The starting design was a 119-residue nanobody modelled against a rosid protein, the chloroplastic-like short-chain dehydrogenase TIC 32, of which the sequence here may be just one domain.

Target: EVTQGIDGTGFTAIVTGASSGIGAETTRVLALRGVHVIMAVRNVDAGRSVKEAILKELPSAKIDVMELDLSSMASVRKFVLDYQSSALPLNLLM

Starting nanobody: QVQLQESGGGLVQSGGSLRLSCAASRNISRFLRMGWYRQAPGNQRELVASIYKSGYTNYVDSVKGRFTISRDIAENTVYLQMNSLNPEDTAVYYCKGLEVTRSGSYHYWGKGTQVTVSS

Predicted starting complex, target first:
Amino acid sequence: EVTQGIDGTGFTAIVTGASSGIGAETTRVLALRGVHVIMAVRNVDAGRSVKEAILKELPSAKIDVMELDLSSMASVRKFVLDYQSSALPLNLLM
Amino acid sequence: QVQLQESGGGLVQSGGSLRLSCAASRNISRFLRMGWYRQAPGNQRELVASIYKSGYTNYVDSVKGRFTISRDIAENTVYLQMNSLNPEDTAVYYCKGLEVTRSGSYHYWGKGTQVTVSS
Repeated sequence: EVTQGIDGTGFTAIVTGASSGIGAETTRVLALRGVHVIMAVRNVDAGRSVKEAILKELPSAKIDVMELDLSSMASVRKFVLDYQSSALPLNLLM
Repeated sequence: QVQLQESGGGLVQSGGSLRLSCAASRNISRFLRMGWYRQAPGNQRELVASIYKSGYTNYVDSVKGRFTISRDIAENTVYLQMNSLNPEDTAVYYCKGLEVTRSGSYHYWGKGTQVTVSS
């Protein structure tokens, strides 16, 4: 849950399952607050479609898509390594 | 299969400025993230700054306010503007690209460019 009234500029959130339902809405709300959202999804094409729909409403949103299959330990390890190479602090994991 | 080539390094006095360039052999809009790393002698390579496909930028604390990462998609080039340099910034600077495809993530590194800041 995003705290109301907070300017999210400078924060990064990883949203799992972001290509459908609650994940897509979570992404939209965080992006509206200026949060940099990484959509962690199994189906990257589906994630990009959701991103593009949000950008039509919120053109300045900062959204990136990364592949993550939570049923695969190899995918989880790869995601962590890819993310950690940025040395960015994780502000929110959903 | 992507080549990254850094340029713009050199010797500069403390307090000075340099601009590093990283030319990519392919369209940089395909990268999820590009960034600059540096390695001083005897140290591990460390992140300096990154820029995501979305345009989001991030910096490590030691360079915030002094360094600016930017890109020119038409020129397939990523830049690092380095202002207010001090001797602790002396290192080999490497460009890195992260490309994510349906088949996996690919990490590309440049050869590096030396930056030396004299006191």

Every verdict on binding came from a prediction, as did every structure; nothing was measured. Numbering runs sequentially along each chain, without an antibody scheme.

The nanobody's CDR2 lay across the target's strand residues H36 and K62 to D64, reaching L88 in a loop. CDR1 touched target D64, M66 and the helix carrying D82, S85 and S86. CDR3 made polar contacts with target D45 and D82, while framework residues Y37 and L47 met target S85 and A87.

## Step 1: S54→G

Binder S54, in CDR2, rested against target K62 and I63 and hydrogen-bonded to D64 through both backbone and side chain. Glycine was predicted to destabilize the complex severely. No reliable pose emerged, but the missing hydroxyl and a more flexible backbone were plausible causes.

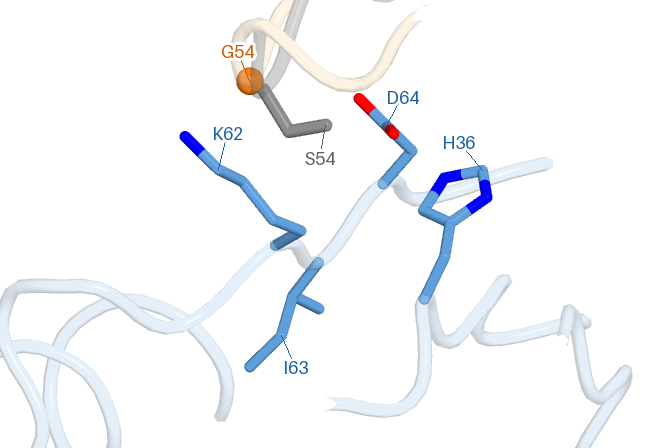
S54→G laid onto the earlier pose, with the old side chain gray, the new residue orange, and target H36, K62, I63 and D64 blue. These views use one predicted model apiece and draw its polar contacts as dashes; the text counts only contacts that most of the models share.

## Step 2: S54→D

The same serine, the partner of target D64, became aspartate. A large predicted destabilization followed, and the variant could not be placed with confidence. Aspartate probably brought a negative charge where D64 had been accepting a hydrogen bond.

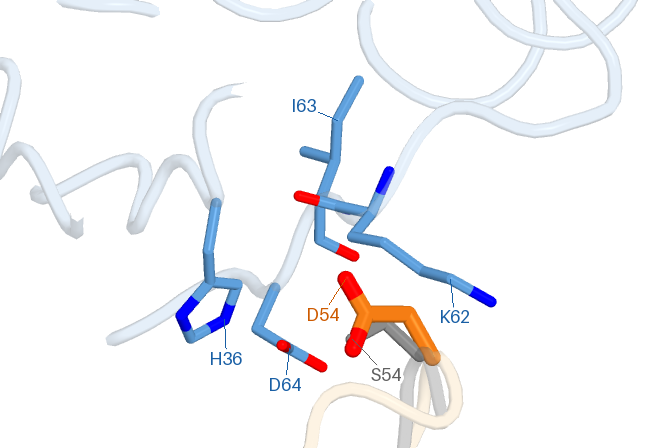
S54→D superimposed on the earlier pose, beside target H36, K62, I63 and D64.

## Step 3: Y52→K

Binder Y52, also in CDR2, lay against target H36, D64 and L88. Lysine was predicted to leave the complex far less stable, with no dependable pose. Although it could in principle pair with D64, its thin, charged chain likely made a poor substitute for a broad ring.

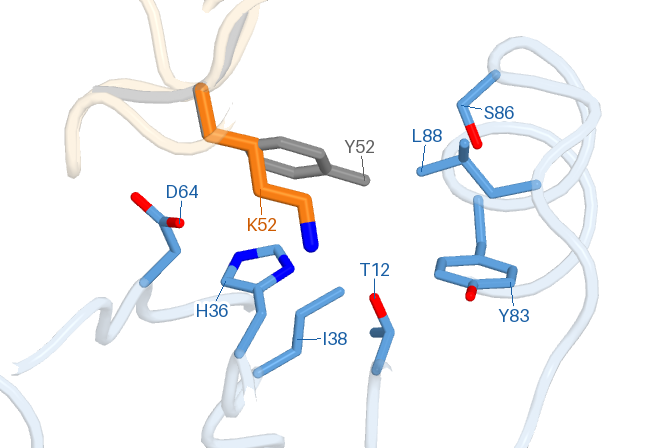
Y52→K laid onto the earlier pose, among target T12, H36, I38, D64, Y83, S86 and L88.

## Step 4: Y52→D + Y56→Q

Both CDR2 tyrosines changed: Y52, which touched target H36, D64 and L88, and Y56, which touched H36 and K62. Together the mutations were predicted to destabilize the complex greatly. The pose was uncertain and neither mutation was isolated, though removing both rings from around target H36 was a likely cost.

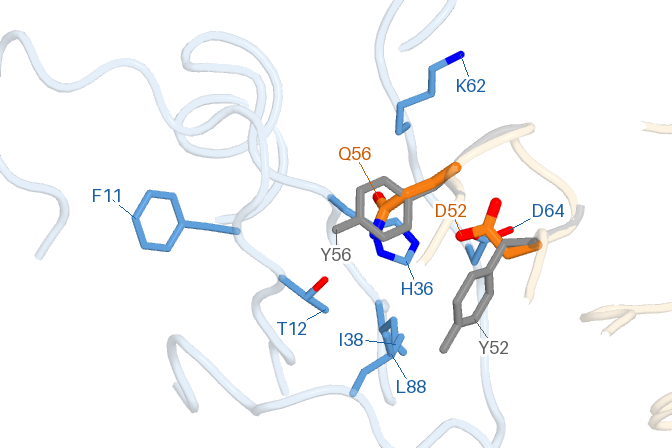
Y52→D + Y56→Q overlaid on the earlier pose, near target H36, K62, D64 and L88.

## Step 5: Y56→N

This step changed only binder Y56, the ring against target H36 and K62. The prediction was a much less stable complex, so the starting design remained the incumbent. There was no trustworthy pose to inspect, but a short amide presumably could not cover the same surface.

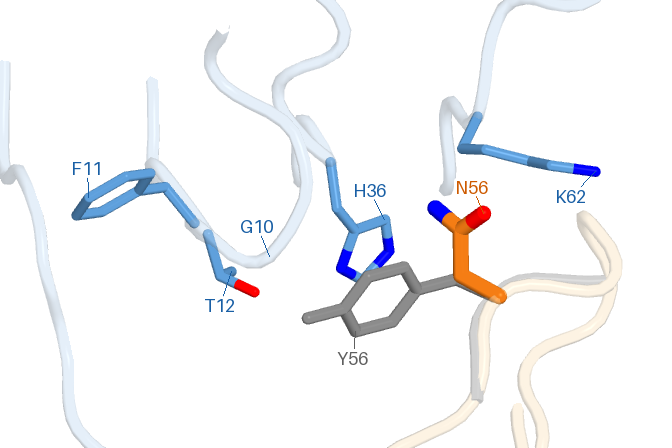
Y56→N laid onto the earlier pose, with target G10, F11, T12, H36 and K62.

## Step 6: R33→F + V100→L

In CDR1, R33 hydrogen-bonded to target S85 and the backbone of D82 and leaned on S86. In CDR3, V100 had no lasting contact. The pair was predicted to stabilize the complex and was carried forward.

F33 rested on target S86, and L100 reached M66 and D82. Binder Y52 also gained contact with target S86, and binder N58 bonded to the backbone of target A87. Added packing may have outweighed arginine's lost hydrogen bonds, though the credit could not be divided between the mutations.

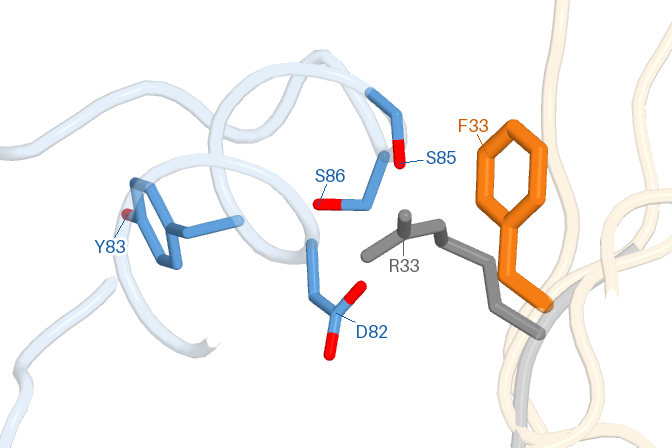
R33→F beside target D82, Y83, S85 and S86.

## Step 7: Y52→F

In the new incumbent, Y52 touched target H36, S86 and L88 and hydrogen-bonded to the S86 backbone. Removing its hydroxyl gave a predicted gain in stability, and F52 was kept. The ring retained all three neighbors and added target D64. This suggested that the ring mattered more than the hydrogen bond, and perhaps settled better without it.

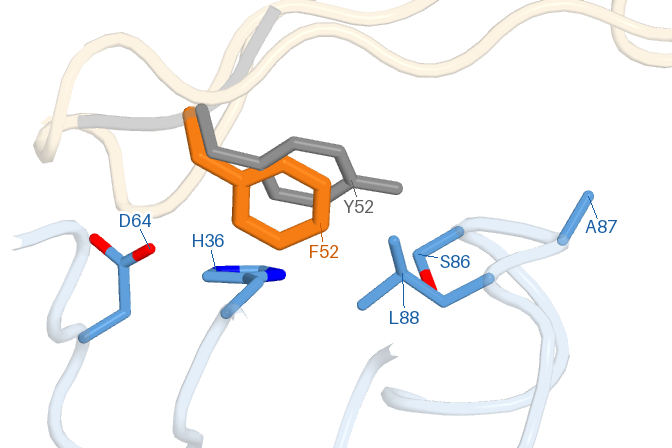
Y52→F among target H36, D64, S86, A87 and L88.

## Step 8: F52→V + Y56→L + L100→R

Binder F52 contacted target H36, D64, S86 and L88; binder Y56 contacted H36, K62 and L88; and binder L100 lay on M66. Replacing all three was predicted to destabilize the complex sharply, and no convincing pose was found. Aliphatic chains may have failed to replace the rings, or arginine may have suited target M66 poorly.

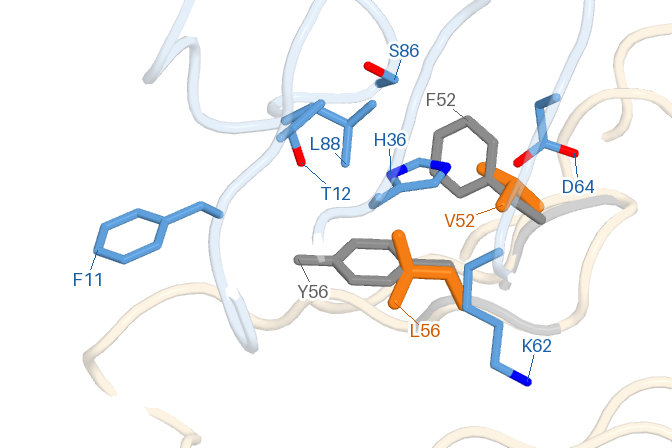
F52→V + Y56→L superimposed on the earlier pose, near target H36, K62, D64, S86 and L88.

## Step 9: F52→L + G55→S + Y56→R

The binder's F52 and Y56 shared target H36 and L88, while its G55 only grazed target K62. Predicted stability fell steeply with these mutations, and the binding geometry was unresolved. The serine's role was unknown, but the result fit the earlier pattern: every variant lacking either ring had fared badly.

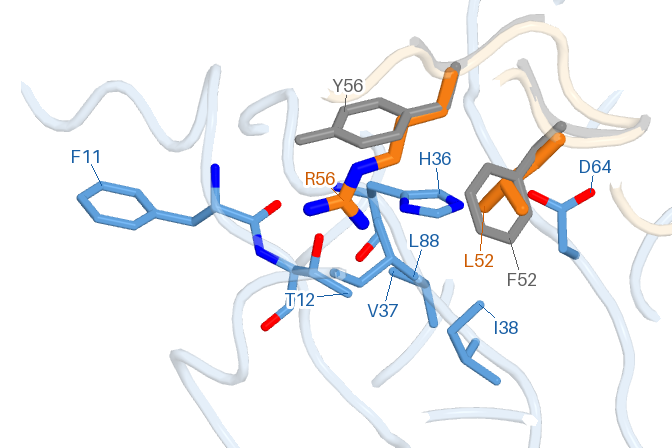
F52→L + Y56→R laid onto the earlier pose, near target T12, H36, D64 and L88.

## Step 10: L32→R

Binder L32, in CDR1, sat on target D64 and M66. Arginine here was predicted to destabilize the complex heavily, even though it formed a salt bridge with D64, bonded to the target's V65 backbone and still touched M66.

Elsewhere, binder F52 lost target D64, binder N58 lost target L88, and binder H107 lost a hydrogen bond to target D82. Accommodating the long, charged chain apparently disturbed more than its new bonds repaid.

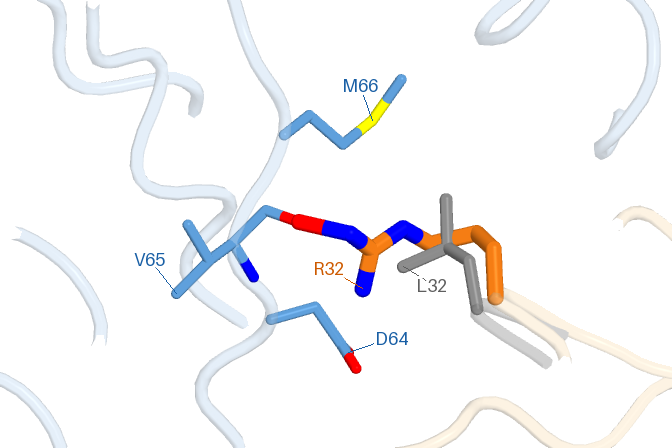
L32→R against target D64, V65 and M66.

## Step 11: N58→L + L98→I + L100→M

Binder N58 bonded to the backbone of target A87 and touched L88; in CDR3, L98 and L100 rested on target D82 and M66 respectively. The combination was strongly destabilizing in the prediction.

L58 met target L88 and P89, and M100 stayed on M66, but I98 only brushed D82 and S85. Binder S105 also lost a hydrogen bond to target K78. A looser hold on that helix may have been responsible, although no single mutation could be blamed.

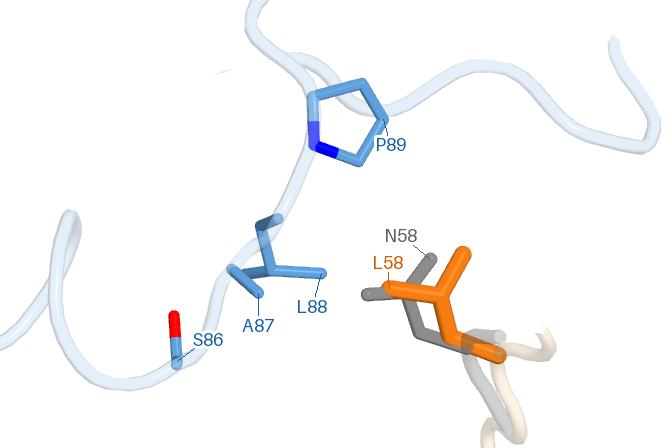
N58→L beside target S86, A87, L88 and P89.

## Step 12: G104→S

Binder G104, in CDR3, made only glancing contact with target K78. Serine left predicted stability essentially unchanged, and the incumbent from step 7 stood. S104 likewise just skimmed K78, while binder H107 lost its bond to target D82 at no evident net cost.

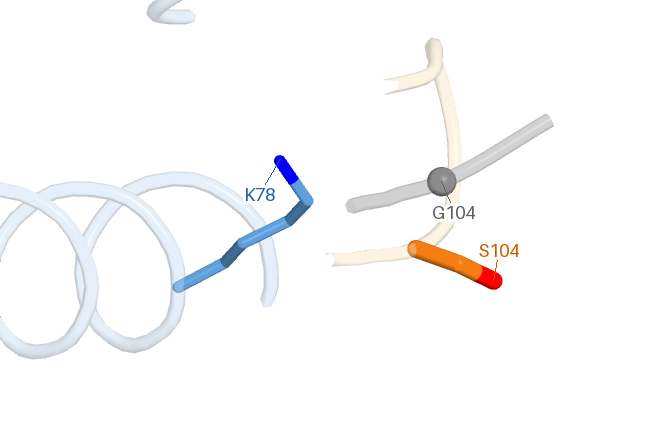
G104→S near target K78.

## Step 13: N58→L + G104→S + Y106→D

Binder N58 held target A87 and L88, G104 grazed target K78, and Y106 had no consistent partner. This trio was predicted to stabilize the complex, and all three mutations entered the incumbent.

L58 lay against target A87 and L88, the backbone of S104 hydrogen-bonded to target K78, and D106 found no steady partner. Binder Y37, L47 and F52 lost their respective contacts with target S85, A87 and D64. Leucine plausibly suited the nonpolar loop, yet it had also appeared in the unfavorable step 11, and S104 alone had been neutral. The gain may have needed the combination or an indirect effect of D106.

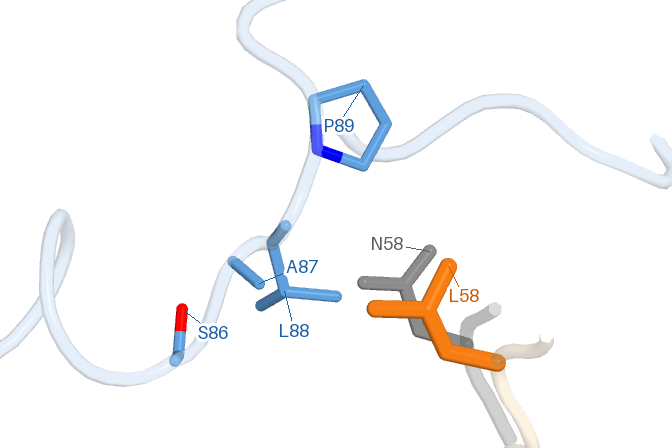
N58→L with target S86, A87, L88 and P89.

## Step 14: K53→H

Binder K53, in CDR2, held its positive charge close to that of target R48. With histidine the complex was predicted to be more stable, and the mutation was retained. H53 hydrogen-bonded to target K51, and binder R102 gained packing against target E67. A mostly neutral side chain likely eased repulsion while offering this basic patch a hydrogen-bond acceptor.

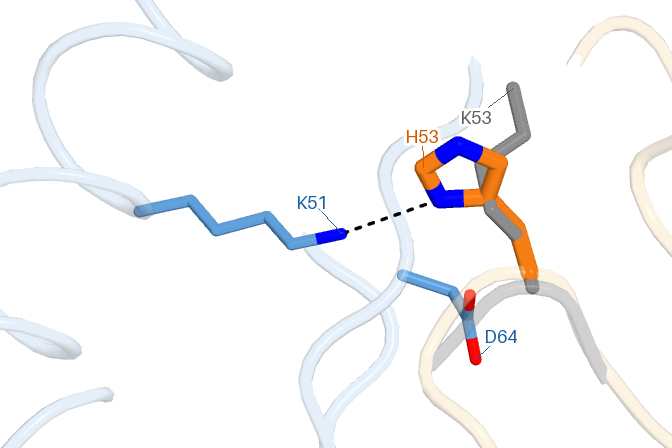
K53→H with target K51 and D64.

## Step 15: T101→S

Binder T101, in CDR3, hydrogen-bonded to target K78 through its backbone. Serine was predicted neither to stabilize nor to destabilize the complex appreciably, so threonine stayed. The bond persisted, suggesting that threonine's methyl group contributed little.

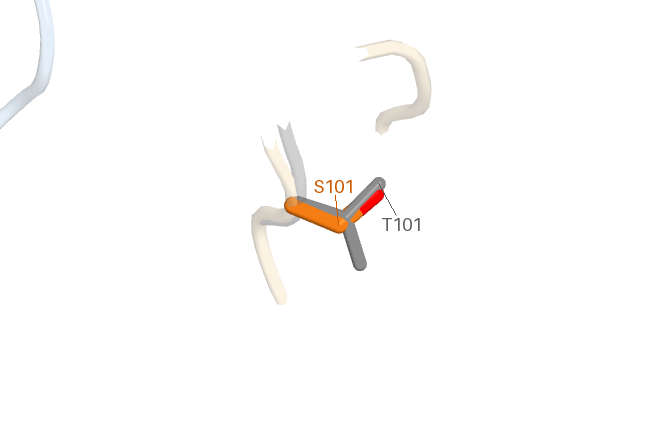
T101→S, with no target residue near enough to be drawn.

## Step 16: R102→Y

Binder R102, in CDR3, lay along target E67 and formed a salt bridge with it. Tyrosine was predicted to destabilize the complex, though less drastically than the earlier setbacks. Its ring still touched E67, so the missing charge pair was the likeliest explanation.

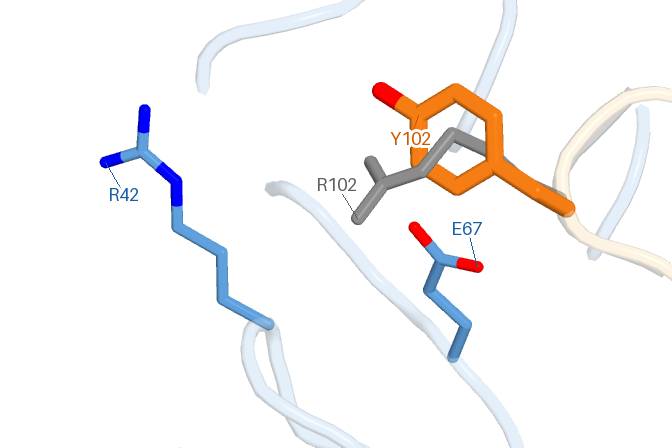
R102→Y beside target R42 and E67.

## Step 17: L100→F + T101→R + S105→A

Within CDR3, L100 touched target M66 and D82, the T101 backbone bonded to target K78, and S105 bonded to target D82. A large loss of stability was predicted, and the incumbent was unchanged.

F100 merely brushed target R48 and V65, A105 had no steady contact, and R101 kept the backbone bond. Binder S104 lost its bond to target K78. Renewed contacts from binder Y37 to target S85, and from binder L98 and H107 to target D82, did not compensate. The bulky ring and missing hydroxyl may have shifted the loop, but the three effects were not separated.

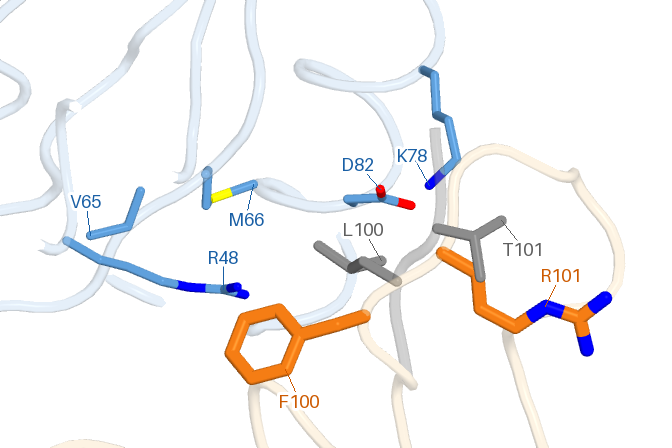
L100→F + T101→R among target R48, V65, M66, K78 and D82.

## Step 18: S104→T

Binder S104 used its backbone to hydrogen-bond to target K78. Threonine made no appreciable difference to predicted stability and was not adopted. The bond survived, presumably because the extra methyl group left the main chain undisturbed.

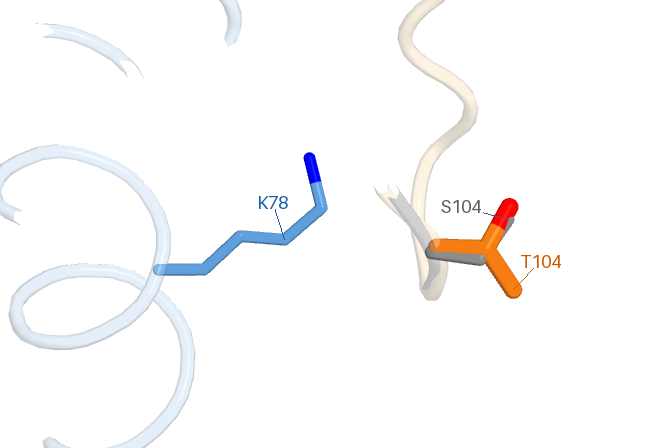
S104→T near target K78.

## The final design and what the predictions favored

The best design was the incumbent from step 14, carrying R33→F + Y52→F + K53→H + N58→L + V100→L + G104→S + Y106→D. It had a confidently modelled interface and was predicted to form a far more stable complex than the starting nanobody.

Final nanobody: QVQLQESGGGLVQSGGSLRLSCAASRNISRFLFMGWYRQAPGNQRELVASIFHSGYTLYVDSVKGRFTISRDIAENTVYLQMNSLNPEDTAVYYCKGLELTRSSSDHYWGKGTQVTVSS

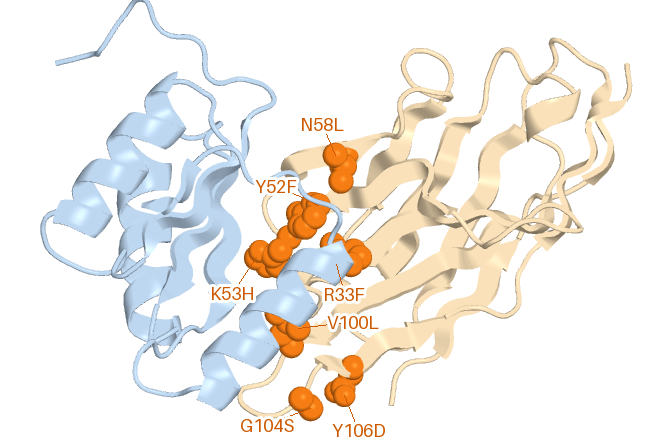
The whole final complex, with the target pale blue, the binder pale orange and the side chains that differ from the start as orange spheres.

The predictions favored a CDR2 with aromatic rings at binder positions 52 and 56 around target H36 and L88, with phenylalanine preferred to tyrosine at 52. They also favored serine at 54, bonded to target D64, and histidine over lysine at 53, near target R48 and K51. Leucine at binder position 32 suited target D64 and M66. Binder F33, L58 and L100 added nonpolar packing, although each arrived alongside other mutations.

In CDR3, the predictions favored a positive charge at 102, facing target E67. Binder positions 101 and 104 held target K78 through their backbones and accepted either serine or threonine, while binder S105 supplied a hydrogen bond to target D82 that was never tested alone.

The changes to avoid, by these predictions, were removing either CDR2 ring, putting glycine or aspartate at binder position 54, giving up the charge at 102, and placing arginine at 32, where a new salt bridge came with losses elsewhere in the interface.